User: The target is a YkgJ family cysteine cluster protein from Spirochaetota, and the binder is an antibody Fv. How does the starting design sit on it?

Target: MNEQWYAPGVNFSCTRCSRCCRHDSGYVFLSEDDIRTLRHHLSLSRKDFIQQYCTVVDFSVAKRVSLKEQENFDCIFWKDGGCSVYEARPLQCRAYPFWERHMESKKDWDALEHECPGINAGAHHSREEIEDWLRARKNSPLTERG

Starting design: VH: QVQLQESGPGLVKPSETLSLTCTVSGFSVSSKAWHWVRQAPGKGLEWLGVIFSDGETLYNTPFTSRLTISVDTSKNQFSLKLSSVTAADTAVYYCARGDRGSFDHWGQGTLVTVSS VL: EIVLTQSPDFQSVTPKEKVTITCRASQSVILLLHWYQQKPDQSPKLLIKHASKLESGIPSRFSGSGSGTDFTLTINSLEAEDAATYYCQQTVSLNETFGQGTKLEIK

Folding the sequences together gives this model.
């Protein structure tokens, strides 16, 4: 039978450790929907939002728009112990840890334990919930326009 | 403390332009976002549009051809013009400050009647 | 356009009772859902922002919950001054929208 390894569901809860937002350089790629939600939340035009909070990343085969980082590689929105735009977080952040590459095998999923203490702990997430997150990301193309 | 106050004519003839001004005190219109909302008698709230600090505007789709929102930073005011009005535009008009999405300060509202 | 549907449209309630008002979005609004109170002949007043955050100066008998598409405003131990119309609002979409309103009357 060709069932996904996560068919019984998985356990995860965010412990608010902030590791995904802090200390290590990483990209938070944005869709146009993400940009609209964030700039509206911050009361900014698109131009001002991109200028203040984003950078364009060129991967030769594609361009992407990512959130900026602070000098210490924290996400630009990490302040005072948390995400200052938590209510309007980009889809990439909201969907974590339910990304396609994490869900390819149990081994890939379990490897996240080294980076996130909430993996295999806390609340149960059903197969349907996981697949809803995977579908949401597939349906939200990343913008190339800075 | 932040206060908003609408002003303008309470009666406008059909086909003419409805024009309102919101005067802001206790805060600069150069920050945050500034919204217009209306409420027809006995009806719910209808968002009209917003102006941002750099002068960019967004208008609710049905109003895009008739609505202009502008700001005058020297007077700490922002304004609404709605052209080609009909009786359907009779409503109480509110100005509001947007902060992180929510509207935390509202004017008291002004009734505009569109009538011959 | 994101449509917000409130339930009920109208409710007559007795003081001290718990009141629950719901707001359902036609698509996800994440946590960008806000609640307003409007008393007769007054402008709306912000009660709850971002689904569950109580605005400063609002009595603690008001609370909000939900995320995504299903949201709830709760009034514990209703008081006579709570007679008003209540609106939800989403601010994730460029065309911001309000729910149709829920009118509460006190017996």
């Amino acid at each position: 039978m060709n069932e996904q390894w996560y068919a019984p569901g998985v356990n995860f809860s965010c412990t608010r450790c902030s590791r995904c937002c802090r200390h290590d350089s990483g990209y938070v790629f944005l869709s146009e929907d993400d940009i609209r939600t964030l700039r509206h939340h911050l009361s900014l035009s698109r131009k001002d939002f991109i200028q203040q909070y984003c950078t364009v990343v060129d991967f030769s085969v594609a361009k992407r728009v990512s959130l900026k980082e602070q000098e210490n590689f924290d996400c630009i929105f990490w302040k005072d112990g948390g995400c200052s735009v938590y209510e309007a977080r980009p889809l990439q952040c909201r969907a974590y840890p339910f990304w396609e590459r994490h869900m390819e095998s149990k081994k890939d999923w379990d490897a996240l334990e080294h980076e996130c203490p909430g993996i295999n702990a806390g609340a149960h997430h059903s197969r349907e919930e996981i697949e809803d997150w995977l579908r949401a990301r597939k349906n939200s193309p990343l913008t190339e326009r800075g | 403390q932040v206060q908003l106050q609408e002003s303008g004519p309470g009666l406008v003839k059909p086909s003419e332009t409805l024009s309102l001004t919101c005067t802001v005190s206790g805060f600069s219109v150069s920050s945050k976002a500034w919204h217009w909302v209306r409420q027809a008698p006995g009806k719910g709230l209808e968002w009209l549009g917003v102006i941002f600090s750099d002068g960019e505007t967004l208008y609710n789709t049905p109003f895009t051809s008739r609505l202009t929102i502008s700001v005058d930073t020297s007077k700490n005011q922002f304004s609404l013009k709605l052209s080609s009005v009909t009786a359907a535009d009779t409503a109480v008009y509110y100005c509001a400050r947007g902060d992180r999405g929510s509207f935390d300060h509202w004017g008291q509202g002004t009734l505009v009647t569109v009538s011959s | 356009e994101i449509v917000l549907t409130q339930s009920p449209d109208f409710q007559s309630v007795t003081p001290k009772e718990k009141v629950t008002i719901t707001c359902r979005a036609s698509q996800s609004v994440i946590l960008l859902l806000h609640w307003y109170q409007q008393k007769p002949d007054q402008s709306p007043k912000l009660l709850i922002k971002h689904a569950s955050k109580l605005e400063s100066g609002i009595p603690s008998r008001f609370s909000g919950s939900g995320s995504g598409t299903d949201f709830t405003l709760t009034i514990n131990s209703l008081e006579a001054e709570d007679a008003a119309t209540y609106y939800c609002q989403q601010t994730v979409s460029l065309n911001e929208t309000f729910g149709q309103g829920t009118k509460l009357e006190i017996k």

Expert: Every structure and outcome here is a prediction from modelled complexes, not a measurement. Numbering is sequential along each chain, with HC for heavy and LC for light.

HC Ala33, Phe52, Asp54 and Glu56 cover the target's Ser43 to Ser45 loop. Along the adjoining helix, HC Glu56 pairs with target Arg39, LC Glu96 hydrogen-bonds to target His40, and HC Arg100 holds target His41. LC Ile30, Leu31 and Leu32 lie across target Arg94 and Tyr86 to Ala88. Each mutant is compared with the reference, the best design so far.

User: What happens with aspartate in place of LC Glu96?

Expert: Computed binding goes up, and this mutant becomes the reference. Both acids hydrogen-bond to target His40 and rest against it, so the contacts don't explain the gain. The shorter side chain may lose less freedom on binding.

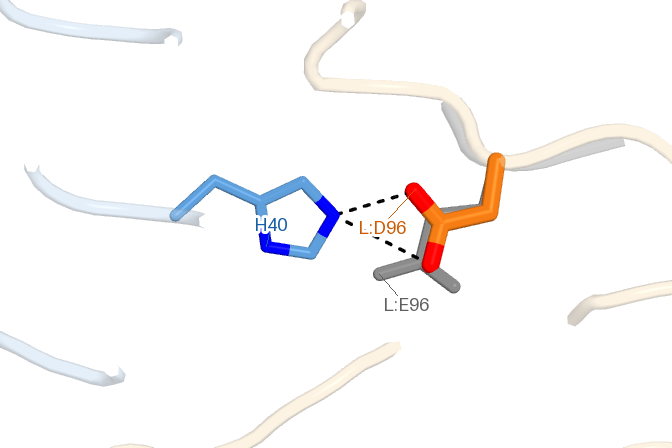
Aspartate (orange) in place of LC Glu96 (gray), with target His40 (blue). These views use one predicted model apiece and draw its polar contacts as dashes; the text counts only contacts that most of the models share.

User: What about tyrosine in place of HC Phe52, lysine in place of HC Arg100, threonine in place of LC Ser93 and glutamine in place of LC Asp96?

Expert: The mutant is predicted to bind worse, so the reference stays. HC Tyr52 gains a hydrogen bond to target Arg39, but HC Lys100 keeps only a backbone bond to target His41, and LC Gln96 merely grazes target His40. Packing on target Arg36 and Thr37 also goes. The losses plausibly outweigh the gain.

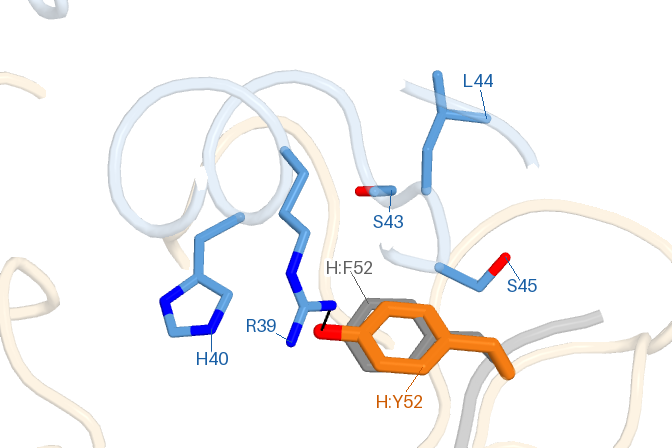
Tyrosine in place of HC Phe52, with target Arg39, His40 and Ser43 to Ser45.

User: And arginine in place of HC Lys32, tyrosine in place of HC Arg100, leucine in place of LC Ile30 and tryptophan in place of LC Asp96?

Expert: This set underperforms badly in silico and is dropped. No reliable binding arrangement emerges, leaving no contacts to compare. Tryptophan might crowd target His40, but no change can be singled out.

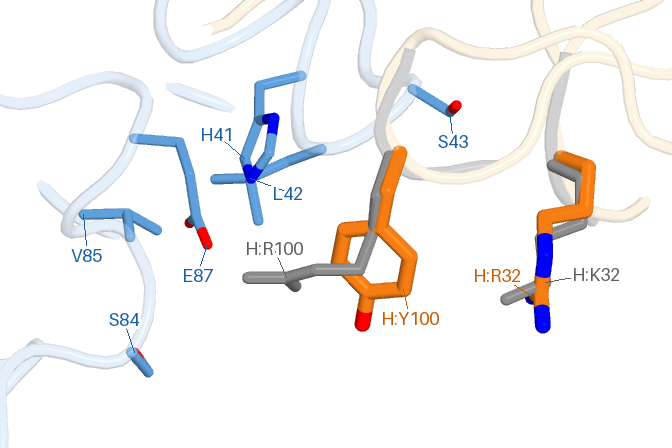
Tyrosine in place of HC Arg100 and arginine in place of HC Lys32, with target His41, Ser43 and Ser84.

User: What does proline in place of LC Leu32 do?

Expert: It is predicted to weaken binding greatly, so leucine stays. Leucine lies against target Glu87 and Ala88, whereas the mutant cannot be placed with confidence. Proline restricts the backbone and lacks an amide hydrogen, so it may distort the loop besides removing that packing.

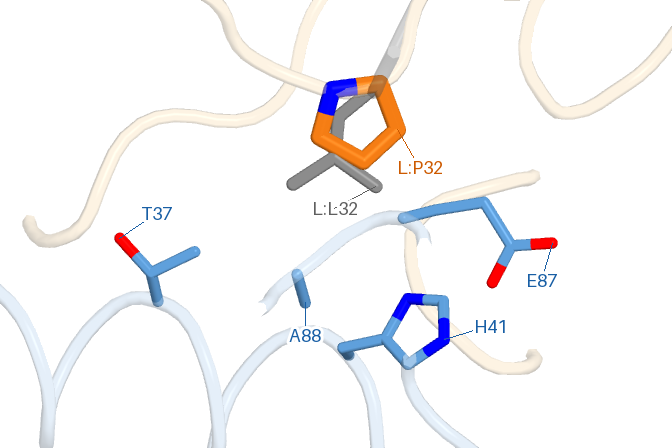
Proline in place of LC Leu32, laid onto the reference's pose, with target Glu87 and Ala88.

User: How about tyrosine in place of HC Phe52 with leucine in place of LC Ile30?

Expert: The modelled interface improves, and both changes enter the reference. HC Tyr52 still covers target Ser43 and Leu44, loses its packing on Ser45 and gains a hydrogen bond to His40. LC Leu30 meets target Arg94 as isoleucine does. The added hydroxyl seems the likelier contributor, though neither change is tested alone.

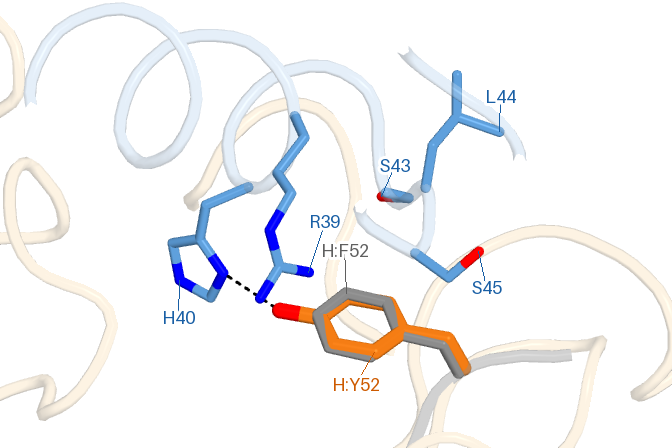
Tyrosine in place of HC Phe52, with target His40, Ser43 and Leu44.

User: What about histidine in place of HC Tyr52, lysine in place of HC Asp54, and tyrosine in place of both LC Leu32 and LC Leu94?

Expert: Computed binding goes down sharply, and the reference stands. There, these positions hydrogen-bond to target His40 and Ser45 and cover target Arg36, Glu87 and Ala88. The mutant yields no dependable complex, so contacts cannot identify the cause.

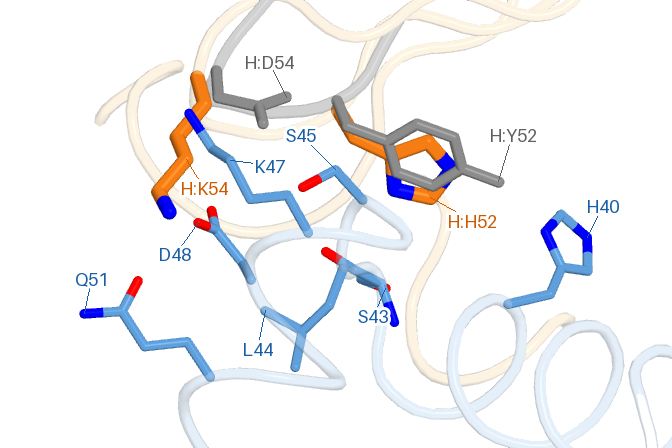
Histidine in place of HC Tyr52 and lysine in place of HC Asp54, laid onto the reference's pose, with target His40, Ser45 and Asp48.

User: And histidine in place of both HC Ser53 and LC Ser93, glutamine in place of HC Asp99 and phenylalanine in place of HC Arg100?

Expert: The modelled interface deteriorates, and none is kept. HC His53 gains a hydrogen bond to target Asp48, while HC Gln99 and LC His93 remain peripheral. HC Phe100 keeps packing and a backbone bond with target His41, but its nonpolar ring cannot replace arginine's side-chain bonds to target His41 and Ser84, which may contribute.

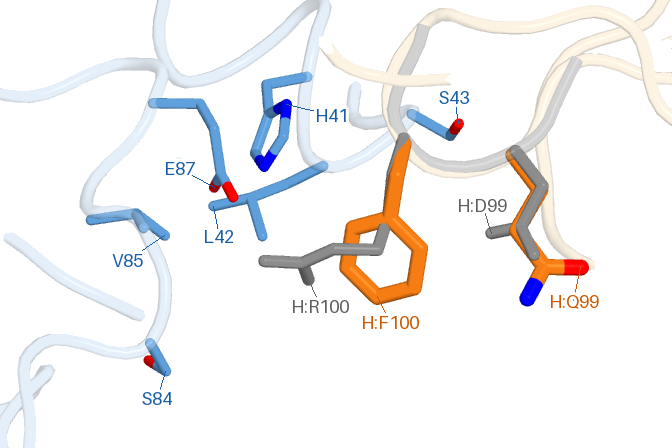
Phenylalanine in place of HC Arg100 and glutamine in place of HC Asp99, with target His41, Ser43 and Ser84.

User: What comes of asparagine in place of HC Lys32, alanine in place of HC Gly98, tyrosine in place of HC Arg100 and aspartate in place of LC Leu94?

Expert: This mutant is predicted to bind better and becomes the reference. LC Asp94 trades packing on target His40 for a salt bridge with target Arg39, which HC Tyr52 now also touches and hydrogen-bonds. HC Tyr100 loses the bond to target Ser84 and some bonding to His41, but lies against both His41 and Leu42. HC Ala98 loses glycine's backbone bond to target Ser43, and HC Asn32 stays marginal. Charge pairing and broader packing may compensate, but the credit belongs to the set.

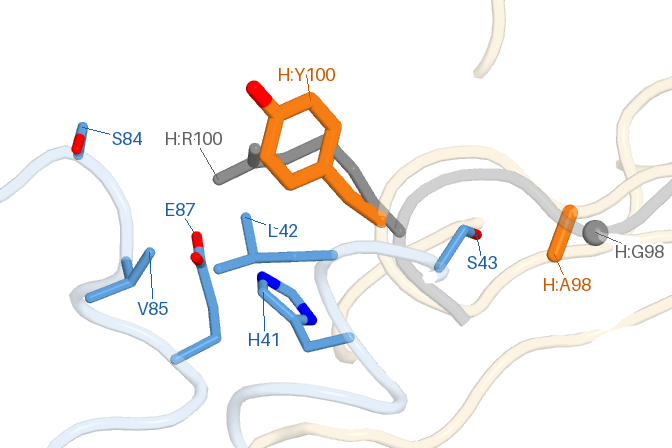
Tyrosine in place of HC Arg100 and alanine in place of HC Gly98, with target His41, Leu42 and Ser43.

User: What does arginine in place of LC Ser93 do?

Expert: Computed binding is about level, so serine stays. Where serine only brushes target His40, the arginine bonds to it through the backbone and forms a salt bridge with target Asp33. LC Asp94 also pairs with target Arg36, while LC Val92 loses its packing on target Thr37. The new salt bridges may scarcely repay the cost of shedding water.

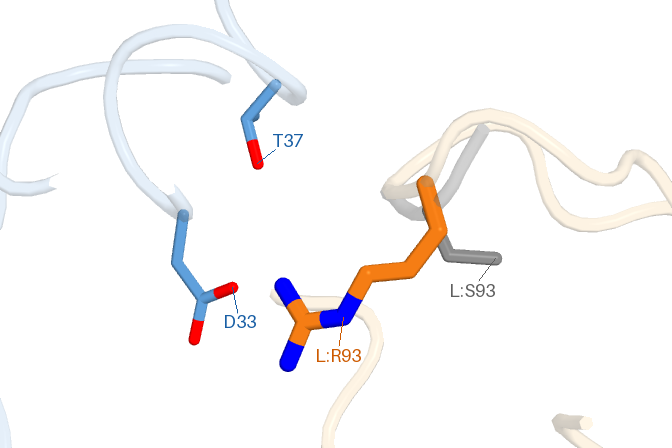
Arginine in place of LC Ser93, with target Asp33 and Thr37.

User: How about asparagine in place of HC Asp54, lysine in place of LC Leu30, phenylalanine in place of LC Leu31 and isoleucine in place of LC Leu32?

Expert: Together they are predicted to weaken binding markedly and are discarded. LC Lys30 brings positive charge beside target Arg94, and LC Phe31 loses packing on target Tyr86. HC Asn54 and LC Ile32 preserve the main contacts at their positions. HC Tyr52 loses its packing on target Arg39 and its bond to His40, and the HC Glu56 salt bridge breaks. Repulsion and poorer packing could both matter.

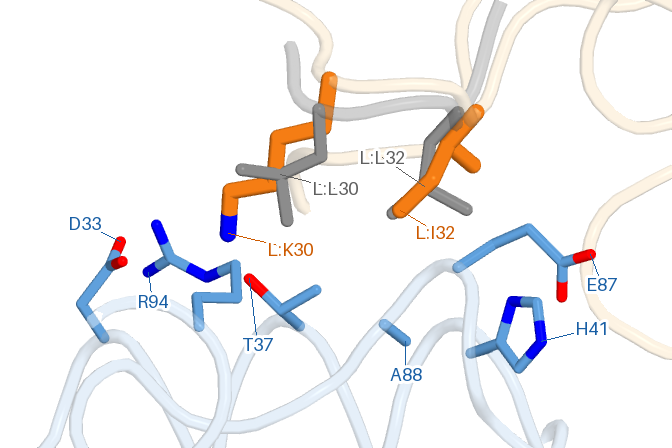
Lysine in place of LC Leu30 and isoleucine in place of LC Leu32, with target Glu87, Ala88 and Arg94.

User: And glutamine in place of HC Glu56, serine in place of HC Tyr100, aspartate in place of LC Leu30 and phenylalanine in place of LC Leu31?

Expert: The mutant is predicted to bind far worse, leaving the reference unchanged. Its placement is too uncertain to read contacts from. It removes a charge that pairs with target Arg39 and a ring that covers target His41 and Leu42, either of which might be costly.

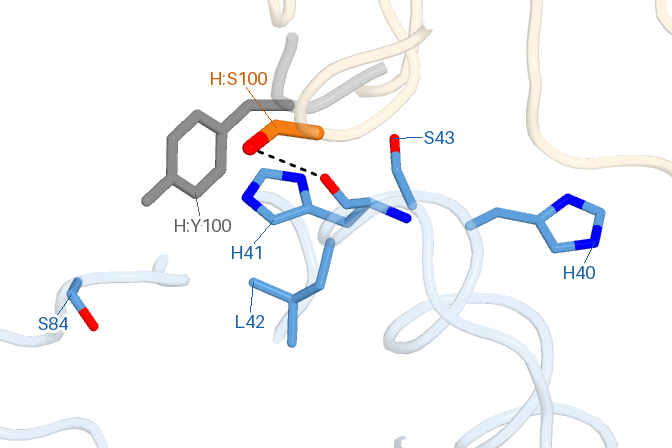
Serine in place of HC Tyr100, with target His41 and Leu42.

User: What about isoleucine in place of Val29, glycine in place of Asn32, glutamate in place of Leu58 and arginine in place of Tyr100, all in HC?

Expert: This combination underperforms in silico and is not kept. HC Ile29 and Gly32 make little or no contact. HC Glu58 newly bonds to target Arg39 and His40, while HC Tyr52 loses its Arg39 packing and His40 bond, and HC Glu56 its salt bridge. HC Arg100 exchanges target Leu42 for Ser84. The new acid may displace existing partners instead of adding to them.

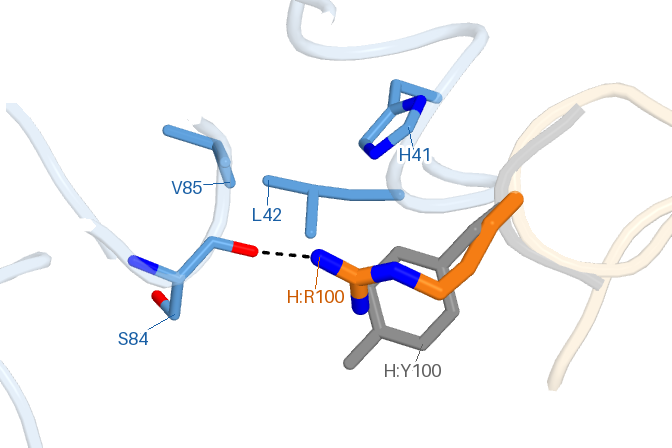
Arginine in place of HC Tyr100, with target His41, Leu42 and Ser84.

User: What happens with histidine in place of HC Ala33?

Expert: Computed binding goes down, so alanine stays. Histidine adds a hydrogen bond to the existing packing on target Ser43, HC Asp54 settles against target Asp48, and LC Asp94 pairs with target Arg36. However, HC Tyr52 and Glu56 again lose those contacts with target Arg39 and His40. The larger side chain may shift the surrounding fit.

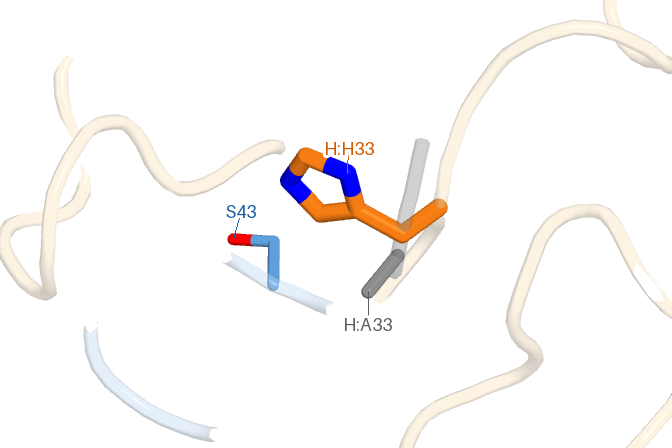
Histidine in place of HC Ala33, with target Ser43.

User: And asparagine in place of HC Asp54, glutamate in place of HC Leu58, arginine in place of HC Tyr100 and threonine in place of LC Ser93?

Expert: Predicted binding is essentially unchanged, and the reference holds. HC Asn54 keeps the bond to target Ser45 without a like charge beside Asp48, HC Glu58 pairs with target Arg39, and LC Thr93 gains a backbone bond to target His40. HC Arg100 again exchanges target Leu42 for Ser84. The same HC Tyr52 and Glu56 contacts disappear, so their loss can apparently be offset.

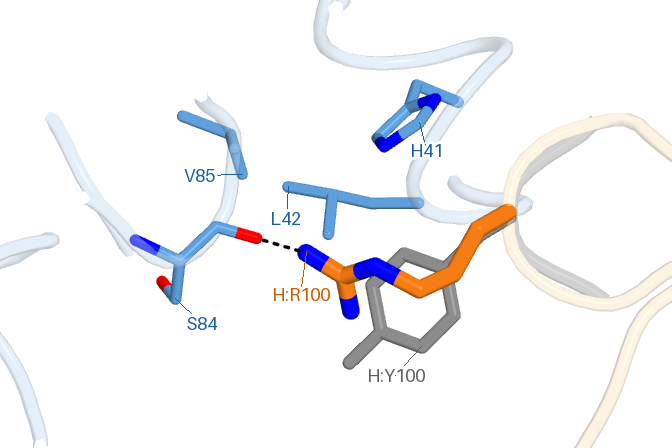
Arginine in place of HC Tyr100, with target His41, Leu42, Ser84 and Val85.

User: Which design is best overall?

Expert: The reference carrying HC Asn32, Tyr52, Ala98 and Tyr100 with LC Leu30, Asp94 and Asp96. It is predicted to bind far better than the starting design, with a confidently modelled interface.

Final design: VH: QVQLQESGPGLVKPSETLSLTCTVSGFSVSSNAWHWVRQAPGKGLEWLGVIYSDGETLYNTPFTSRLTISVDTSKNQFSLKLSSVTAADTAVYYCARADYGSFDHWGQGTLVTVSS VL: EIVLTQSPDFQSVTPKEKVTITCRASQSVLLLLHWYQQKPDQSPKLLIKHASKLESGIPSRFSGSGSGTDFTLTINSLEAEDAATYYCQQTVSDNDTFGQGTKLEIK

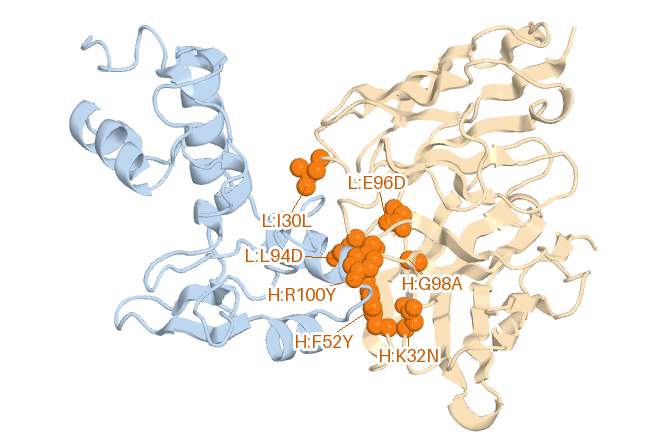
The final complex, with the target pale blue, the binder pale orange and side chains that differ from the start as orange spheres.

User: What does this target want from a binder?

Expert: The predictions favor acids and tyrosines around the target's Arg39 to Leu42 stretch. HC Glu56 and LC Asp94 pair with target Arg39, the short LC Asp96 meets target His40, and HC Tyr52 bonds to both. HC Tyr100 covers target His41 and Leu42, although arginine there ties in one combination. Among the retained changes, only LC Asp96 shows its benefit alone.

By the target's Ser43 to Ser45 loop, they favor a small residue at HC 33 and a hydrogen-bonding one at HC 54. Leucines at LC 30 to 32 suit target Tyr86 to Ala88 and Arg94, with LC Lys53 balancing target Glu87.

They disfavor proline at LC 32, histidine at HC 33 and, less certainly, positive charge beside target Arg94. An added polar contact is no guarantee of better computed binding, especially when neighbouring contacts give way.